# Tuning a minibinder against the Obg domain

The target is the Obg domain of the GTPase Obg from Halorhodospira halophila.

Target sequence: MRFVDEVTFVVRAGDGGDGCVHFRREKYVPRGGPDGGDGGRGGSVYLEGDEGLNTLVDYRHDRFFSAESGEAGGGRQCTGRSGVDRILPVPVGTLVMDEGTGEVIGDVTRDGERLLVAAGGRGGLGNLHFKSSTNRAPRQSTEGTAGESRELRLELQLL

Starting binder: DDDDDDDDDDDDDRKKNKELRKETKEIEKLMQKAANNLDEEIMRKLYKFVREEREKMEKKYDREFIEKNSNAKSFIEFLEILMRLLKR

Structure prediction before any mutation:
């Protein structure tokens, strides 16, 4: 018979950064070509098995965790910095569910095993990406996408 | 000619998305500061605040924009998830 130690909390992955619309300053050219860089990726949230942990007590008081969003792209083809992932340690033997849907996301069964629980958003494309022979100075970019949000239910299963 | 007209629509959506991401970050920061001290009174106040933010968004943007724009959809979903956490 397993002992149930359980918690619920919310995780929020980072948003992707936007792509940049930017143009070079070039001597003798009224409008330079595009040089807007891409946005960085949003950080993801993972749970990571830690055989040194035996309880979920660390998650009883802290009930909201987020990863870092990616930065917007810049001029001069500067790619925005990707957001740092958030790694949340849990005991080996932790069952992970989405509380809102009831779906089982996964089971953390080994030390060091990482389980993705919220994916970071994708970075947007800068205007440099849209350059072509028929569109030499594009004013287009794409936006970063939102990171995932989930309410997680964790259950510690005993052997 | 046509390029200039197309840019007007893109600029408006870009401004809306920037505001949505700013509001999302503000809510995230609030939750990080408050999550360590979620007693019943704080949870009730935050629930009311988050509910009011969702209502503001639904008044500010039309239904079609919310359903089609991924940032708006994600923000609404985030607020709904938070309301469920805070209701208890």
């Amino acid at each position: 018979m397993r002992f149930v130690d359980e918690v619920t909390f919310v995780v929020r992955a980072g948003d992707g950064g936007d792509g940049c619309v930017h143009f070079r300053r070039e001597k003798y050219v009224p409008r330079g070509g595009p040089d807007g860089g891409d946005g960085g990726r949003g950080g993801s949230v993972y749970l990571e098995g830690d055989e040194g942990l035996n309880t979920l007590v660390d998650y009883r008081h802290d009930r909201f965790f987020s990863a870092e969003s990616g930065e917007a792209g810049g001029g001069r083809q500067c790619t925005g910095r990707s957001g740092v992932d958030r790694i949340l340690p849990v005991p080996v033997g932790t069952l992970v569910m989405d509380e809102g849907t009831g779906e089982v996301i996964g089971d953390v069964t080994r030390d060091g095993e990482r389980l993705l629980v919220a994916a970071g958003g994708r970075g947007g494309l800068g205007n440099l990406h849209f350059k072509s022979s028929t569109n030499r100075a594009p004013r287009q970019s794409t936006e970063g996408t939102a990171g995932e949000s989930r309410e997680l239910r964790l259950e510690l299963q005993l052997l | 000619d046509d390029d200039d007209d197309d840019d007007d629509d893109d600029d408006d959506d870009r401004k809306k998305n920037k505001e949505l991401r700013k509001e999302t970050k503000e809510i995230e920061k609030l939750m990080q500061k408050a999550a360590n001290n979620l007693d019943e009174e704080i949870m009730r106040k935050l629930y009311k605040f988050v509910r009011e933010e969702r209502e503001k968004m639904e008044k500010k943007y039309d239904r079609e924009f919310i359903e089609k724009n991924s940032n708006a959809k994600s923000f609404i979903e985030f607020l709904e998830i938070l309301m469920r956490l805070l209701k208890r």

All structures and binding effects here are model predictions, not experimental findings.

## N17D

Binder N17, in helix 1, packs against and hydrogen-bonds to target E143. How does N17D stack up on predicted binding against the template, the best design so far?

Behind it. The hydrogen bond goes, and the aspartate sits beside E143, where like charges probably repel.

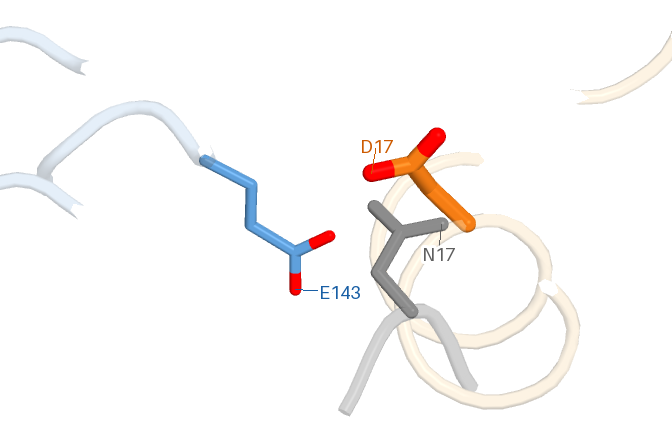
N17D beside target E143, with the old side chain gray, the new one orange and target residues blue. These views use one predicted model apiece and draw its polar contacts as dashes; a bond that most other predictions lack is treated as absent in the text.

## R14H

In helix 1, R14 grazes target R139, S141 and E143. Is the predicted effect of R14H enhancing, neutral or detrimental?

Neutral. Histidine packs against E143 and hydrogen-bonds to it, without evident benefit.

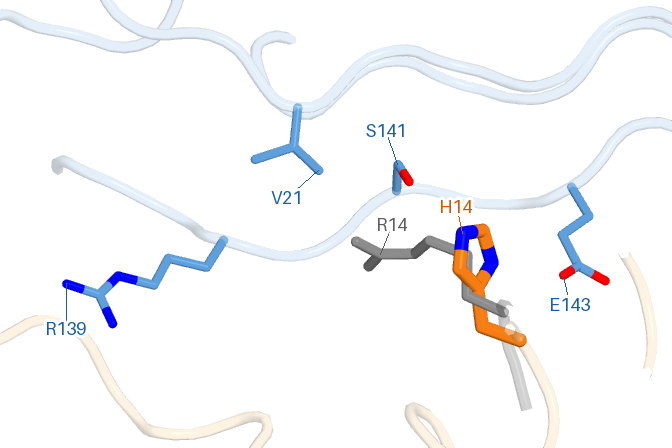
R14H with target V21, R139, S141 and E143.

## T24W+R84L

T24, in helix 1, brushes target R12 and D15; R84, in helix 4, forms a salt bridge with target E151. What binding outcome is expected?

Probably much diminished binding. Tryptophan packs against target R12 and A146, but leucine cannot keep the salt bridge, and binder S74 loses its hydrogen bond to R12. Either mutation could be responsible.

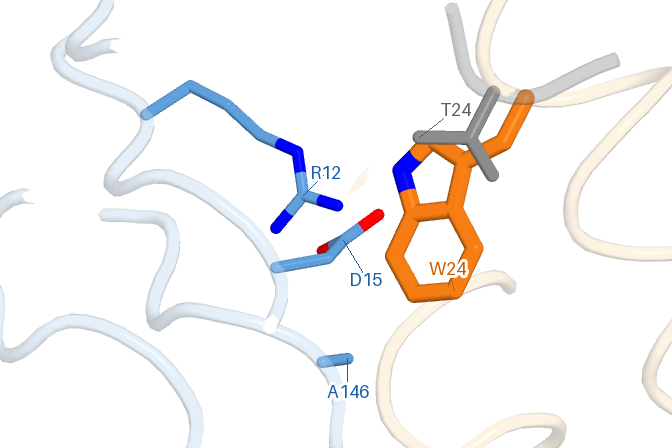
T24W with target R12, D15 and A146.

## D3Y+E28A

Binder loop residue D3 grazes target R139, while E28, in helix 1, packs against target R12 in a salt bridge. Is predicted binding worse or better?

Neither. Tyrosine stays peripheral, and alanine rests against target F64. The lost salt bridge appears dispensable in this pairing.

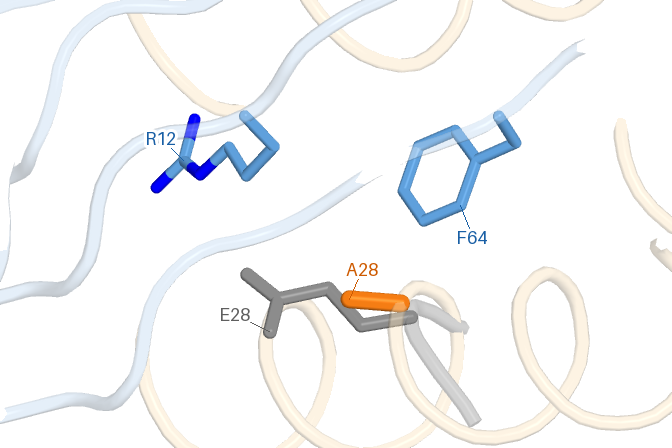
E28A with target R12 and F64.

## S70F

S70, in helix 4, has no lasting target contact. Would S70F be predicted to hold the target more firmly?

No, far less firmly. The mutant cannot be placed on the target with confidence. A bulky aromatic ring may be hard to accommodate here, but the contacts offer no explanation.

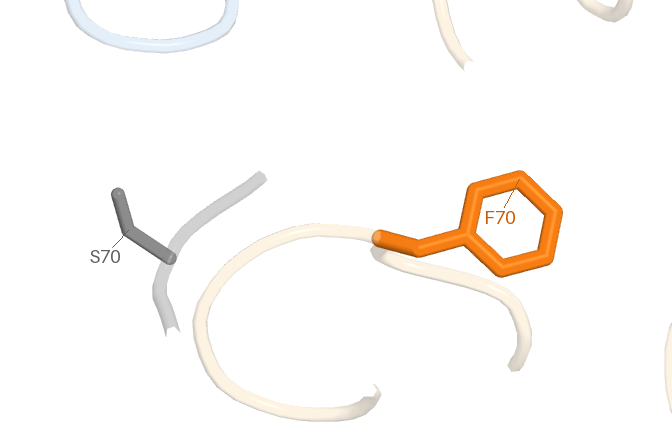
S70F laid onto the template's pose, with no target residue near enough to draw.

## L82F+L85I

In helix 4, L82 lies against target F64, and L85 against target V10 and R63. What is the likely effect?

Likely no real change in predicted binding. Phenylalanine adds target V10, and isoleucine adds T8, F9 and E151. Binder M31 meanwhile leaves F64 and other helix 1 contacts rearrange, perhaps offsetting the extra packing.

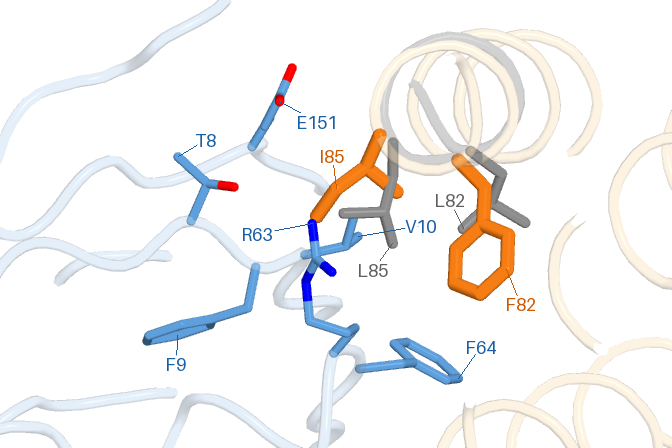
L82F+L85I with target T8, F9, V10, R63, F64 and E151.

## L38Q

Binder loop residue L38 only skims target R63. How does L38Q compare with the template on predicted binding?

Roughly level. Glutamine packs against target H61 and hydrogen-bonds to its side chain and backbone. Such bonds may merely replace those made with water.

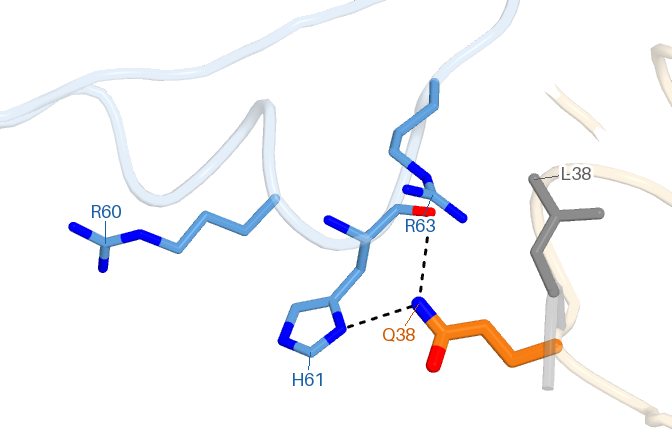
L38Q with target R60, H61 and R63.

## D7E+A35V

Both sit in binder loops: D7 has no stable target contact, and A35 brushes target H61 through F64. Is the predicted effect enhancing, neutral or detrimental?

Strongly detrimental. Glutamate remains out of contact, and valine packs against F64. Its branched side chain might strain the loop, though the contacts do not explain the drop.

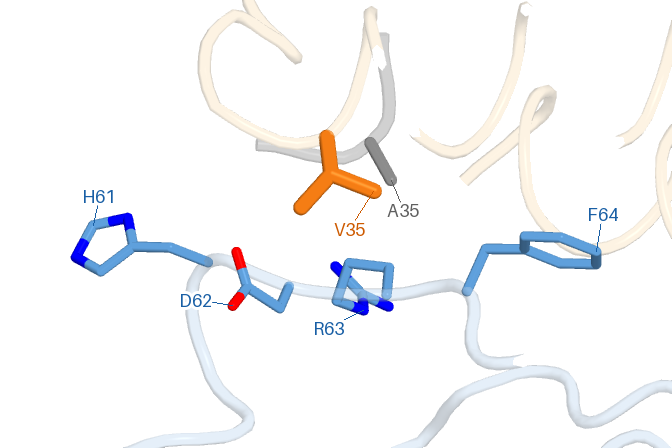
A35V with target H61, D62, R63 and F64.

## F78L+L82R

In helix 4, F78 packs against target R12 and F64, and L82 also meets F64. What binding outcome is expected?

Probably much diminished binding, and no reliable pose emerges. Removing an aromatic ring while adding a charge plausibly disrupts the greasy patch around F64.

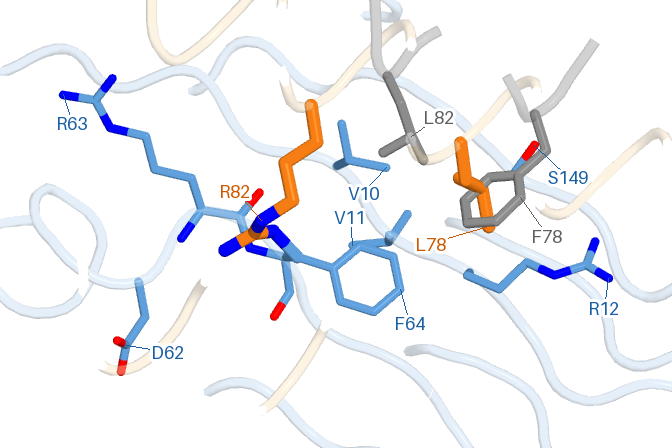
F78L+L82R with target V10, V11, R12, D62, R63, F64 and S149.

## N71Q

N71, in helix 4, grazes target E143, G144 and A146. Is predicted binding worse or better with N71Q?

Better, and this mutant becomes the template. Glutamine hydrogen-bonds to the G144 backbone, which its extra methylene probably brings within easier reach. Binder R14 also gains hydrogen bonds to target S141.

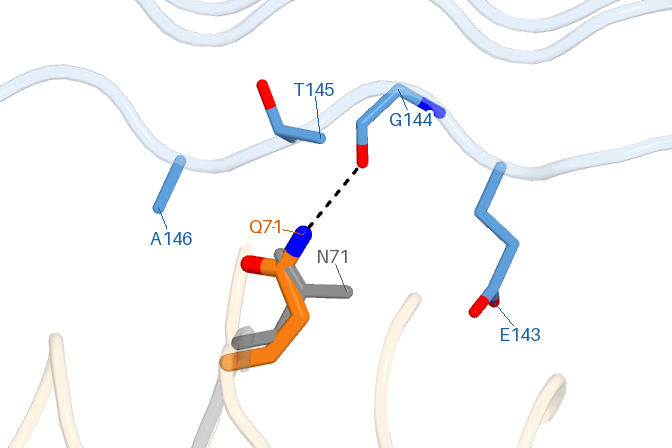
N71Q with target E143, G144, T145 and A146.

## R21K+S74H

R21, in helix 1, forms a salt bridge with target D18 and hydrogen-bonds to the target's G144 backbone. S74, in helix 4, hydrogen-bonds to target R12. Would this mutant be predicted to hold on more firmly?

No, far less firmly. Lysine keeps the salt bridge, but both it and binder Q71 lose G144. Histidine gives up R12 to lie against target A146, and binder E28 ends up near the like-charged target D15. The polar network seems to have slipped out of register.

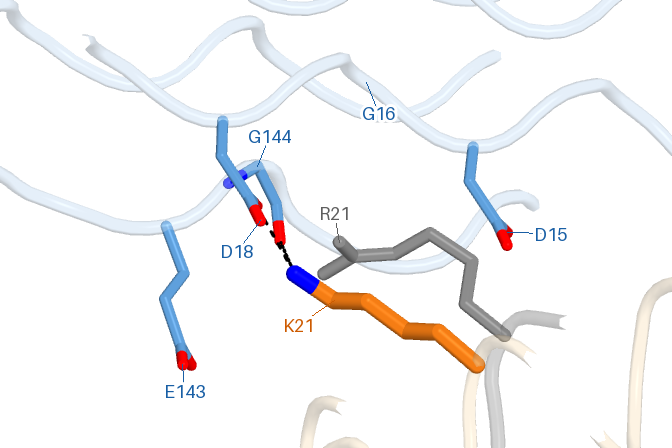
R21K with target D15, G16, D18, E143 and G144.

## N36G+S70N

Binder loop residue N36 skims target H61 and D62, while S70, in helix 4, has no lasting contact. What is the likely effect?

Likely a gain in predicted binding, and both mutations join the template. Asparagine hydrogen-bonds to the backbone of target A146, something phenylalanine's side chain cannot do. Glycine still only skims the target but may relax the loop; their separate contributions are unknown.

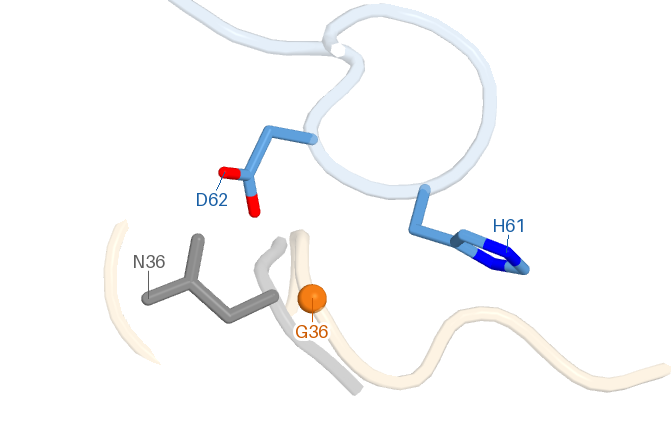
N36G with target H61 and D62.

## A35R+N37D

In the same loop, A35 brushes target H61 through F64, and N37 has no stable contact. How does this mutant stack up on predicted binding?

Ahead of the template, which it replaces. Arginine packs against target D62 in a salt bridge, and aspartate hydrogen-bonds to H61. The binder backbone also bonds to the target, from A34 to R63 and from G36 to H61. Together the mutations appear to fasten loop to loop, with a charge pairing that valine at 35 could not offer.

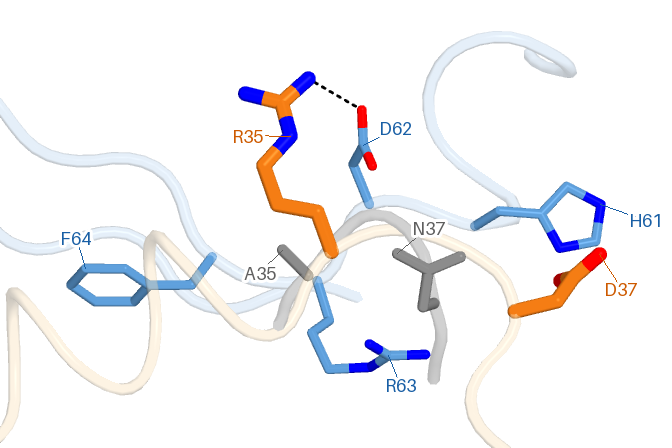
A35R+N37D with target H61, D62, R63 and F64.

## Q32N+I81L

Q32, in helix 1, packs against target F64 and hydrogen-bonds to S66. I81, in helix 4, rests on target V10, S149, R150 and E151. Is the predicted effect enhancing, neutral or detrimental?

Detrimental. Asparagine keeps glutamine's partners, but leucine loses E151, and binder M31 and A34 let go of target R63. Small changes of shape may loosen the fit nearby.

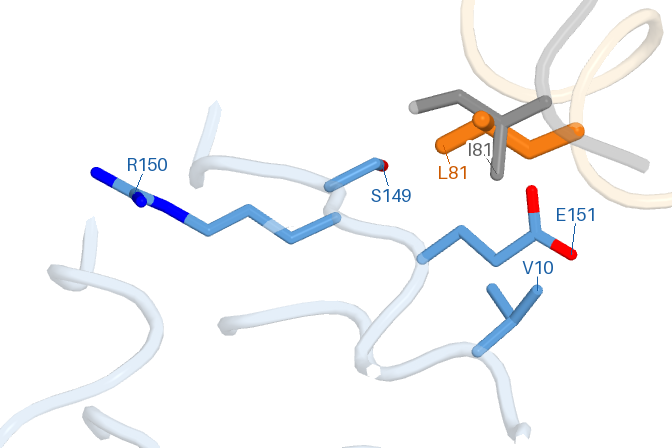
I81L with target V10, S149, R150 and E151.

## N17T

N17, in helix 1, still packs against and hydrogen-bonds to target E143. What binding outcome is expected from N17T?

Probably unchanged binding. Threonine preserves both interactions, suggesting that a neutral hydrogen-bond donor serves where aspartate does not.

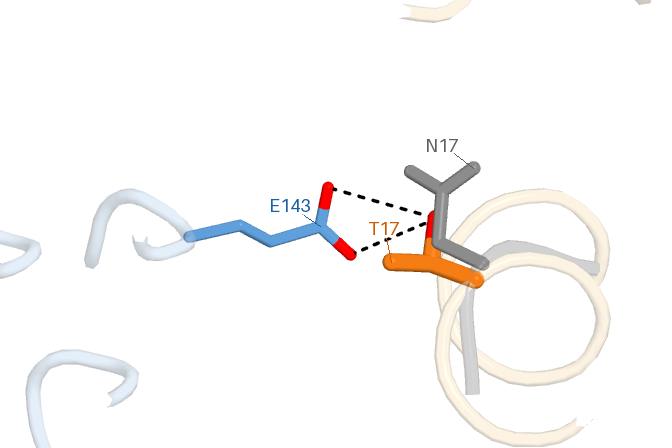
N17T with target E143.

## Q32N+S74H

Binder Q32 contacts target F64 and S66, and binder S74 hydrogen-bonds to target R12. Is predicted binding worse or better?

Much worse. Asparagine keeps its partners, while histidine again trades R12 for target A146, and helix 1 sheds packing against target R12, R63 and F64. Both S74H mutants fall steeply, which casts suspicion on histidine's bulk, though neither tests it alone.

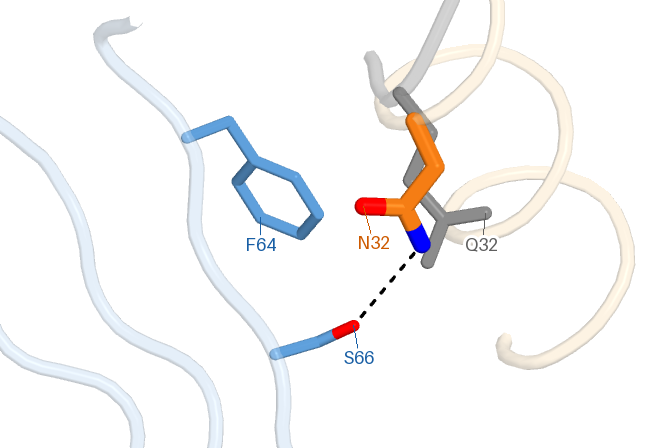
Q32N with target F64 and S66.

## The final design

The best design carries A35R+N36G+N37D+S70N+N71Q. It is predicted to bind far better than the starting binder, with a confidently modelled interface.

Final binder: DDDDDDDDDDDDDRKKNKELRKETKEIEKLMQKARGDLDEEIMRKLYKFVREEREKMEKKYDREFIEKNNQAKSFIEFLEILMRLLKR

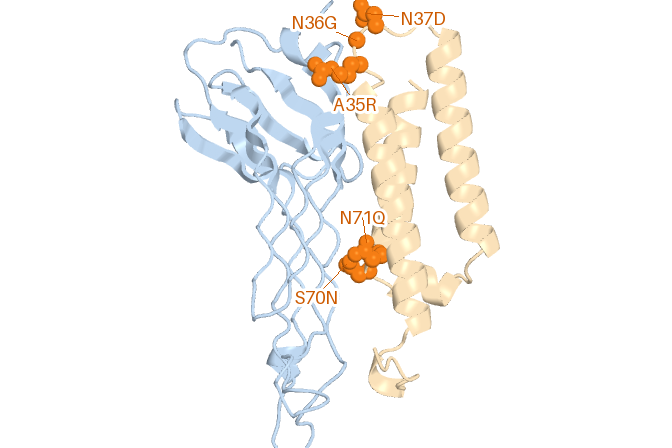
The final complex, with the target pale blue, the binder pale orange and side chains that differ from the start as orange spheres.

## What this target wants

The predictions favor a hydrophobic core of binder M31, F78, I81, L82 and L85 over target V10, F64 and their neighbors. Around it, they favor keeping the small S74 bonded to target R12, and R21 and R84 paired with target D18 and E151.

The predicted gains come from the two flanks. Amides at binder positions 70 and 71 reach the target backbone at A146 and G144, while binder R35, G36 and D37 engage target H61 through R63. Position 17 suits a neutral donor for target E143.

The predictions argue against aspartate at 17 and phenylalanine at 70. Less certainly, since these came in pairs, they disfavor histidine at 74, valine at 35, tryptophan at 24 with leucine at 84, and leucine at 78 with arginine at 82. Added contacts alone do not guarantee better predicted binding.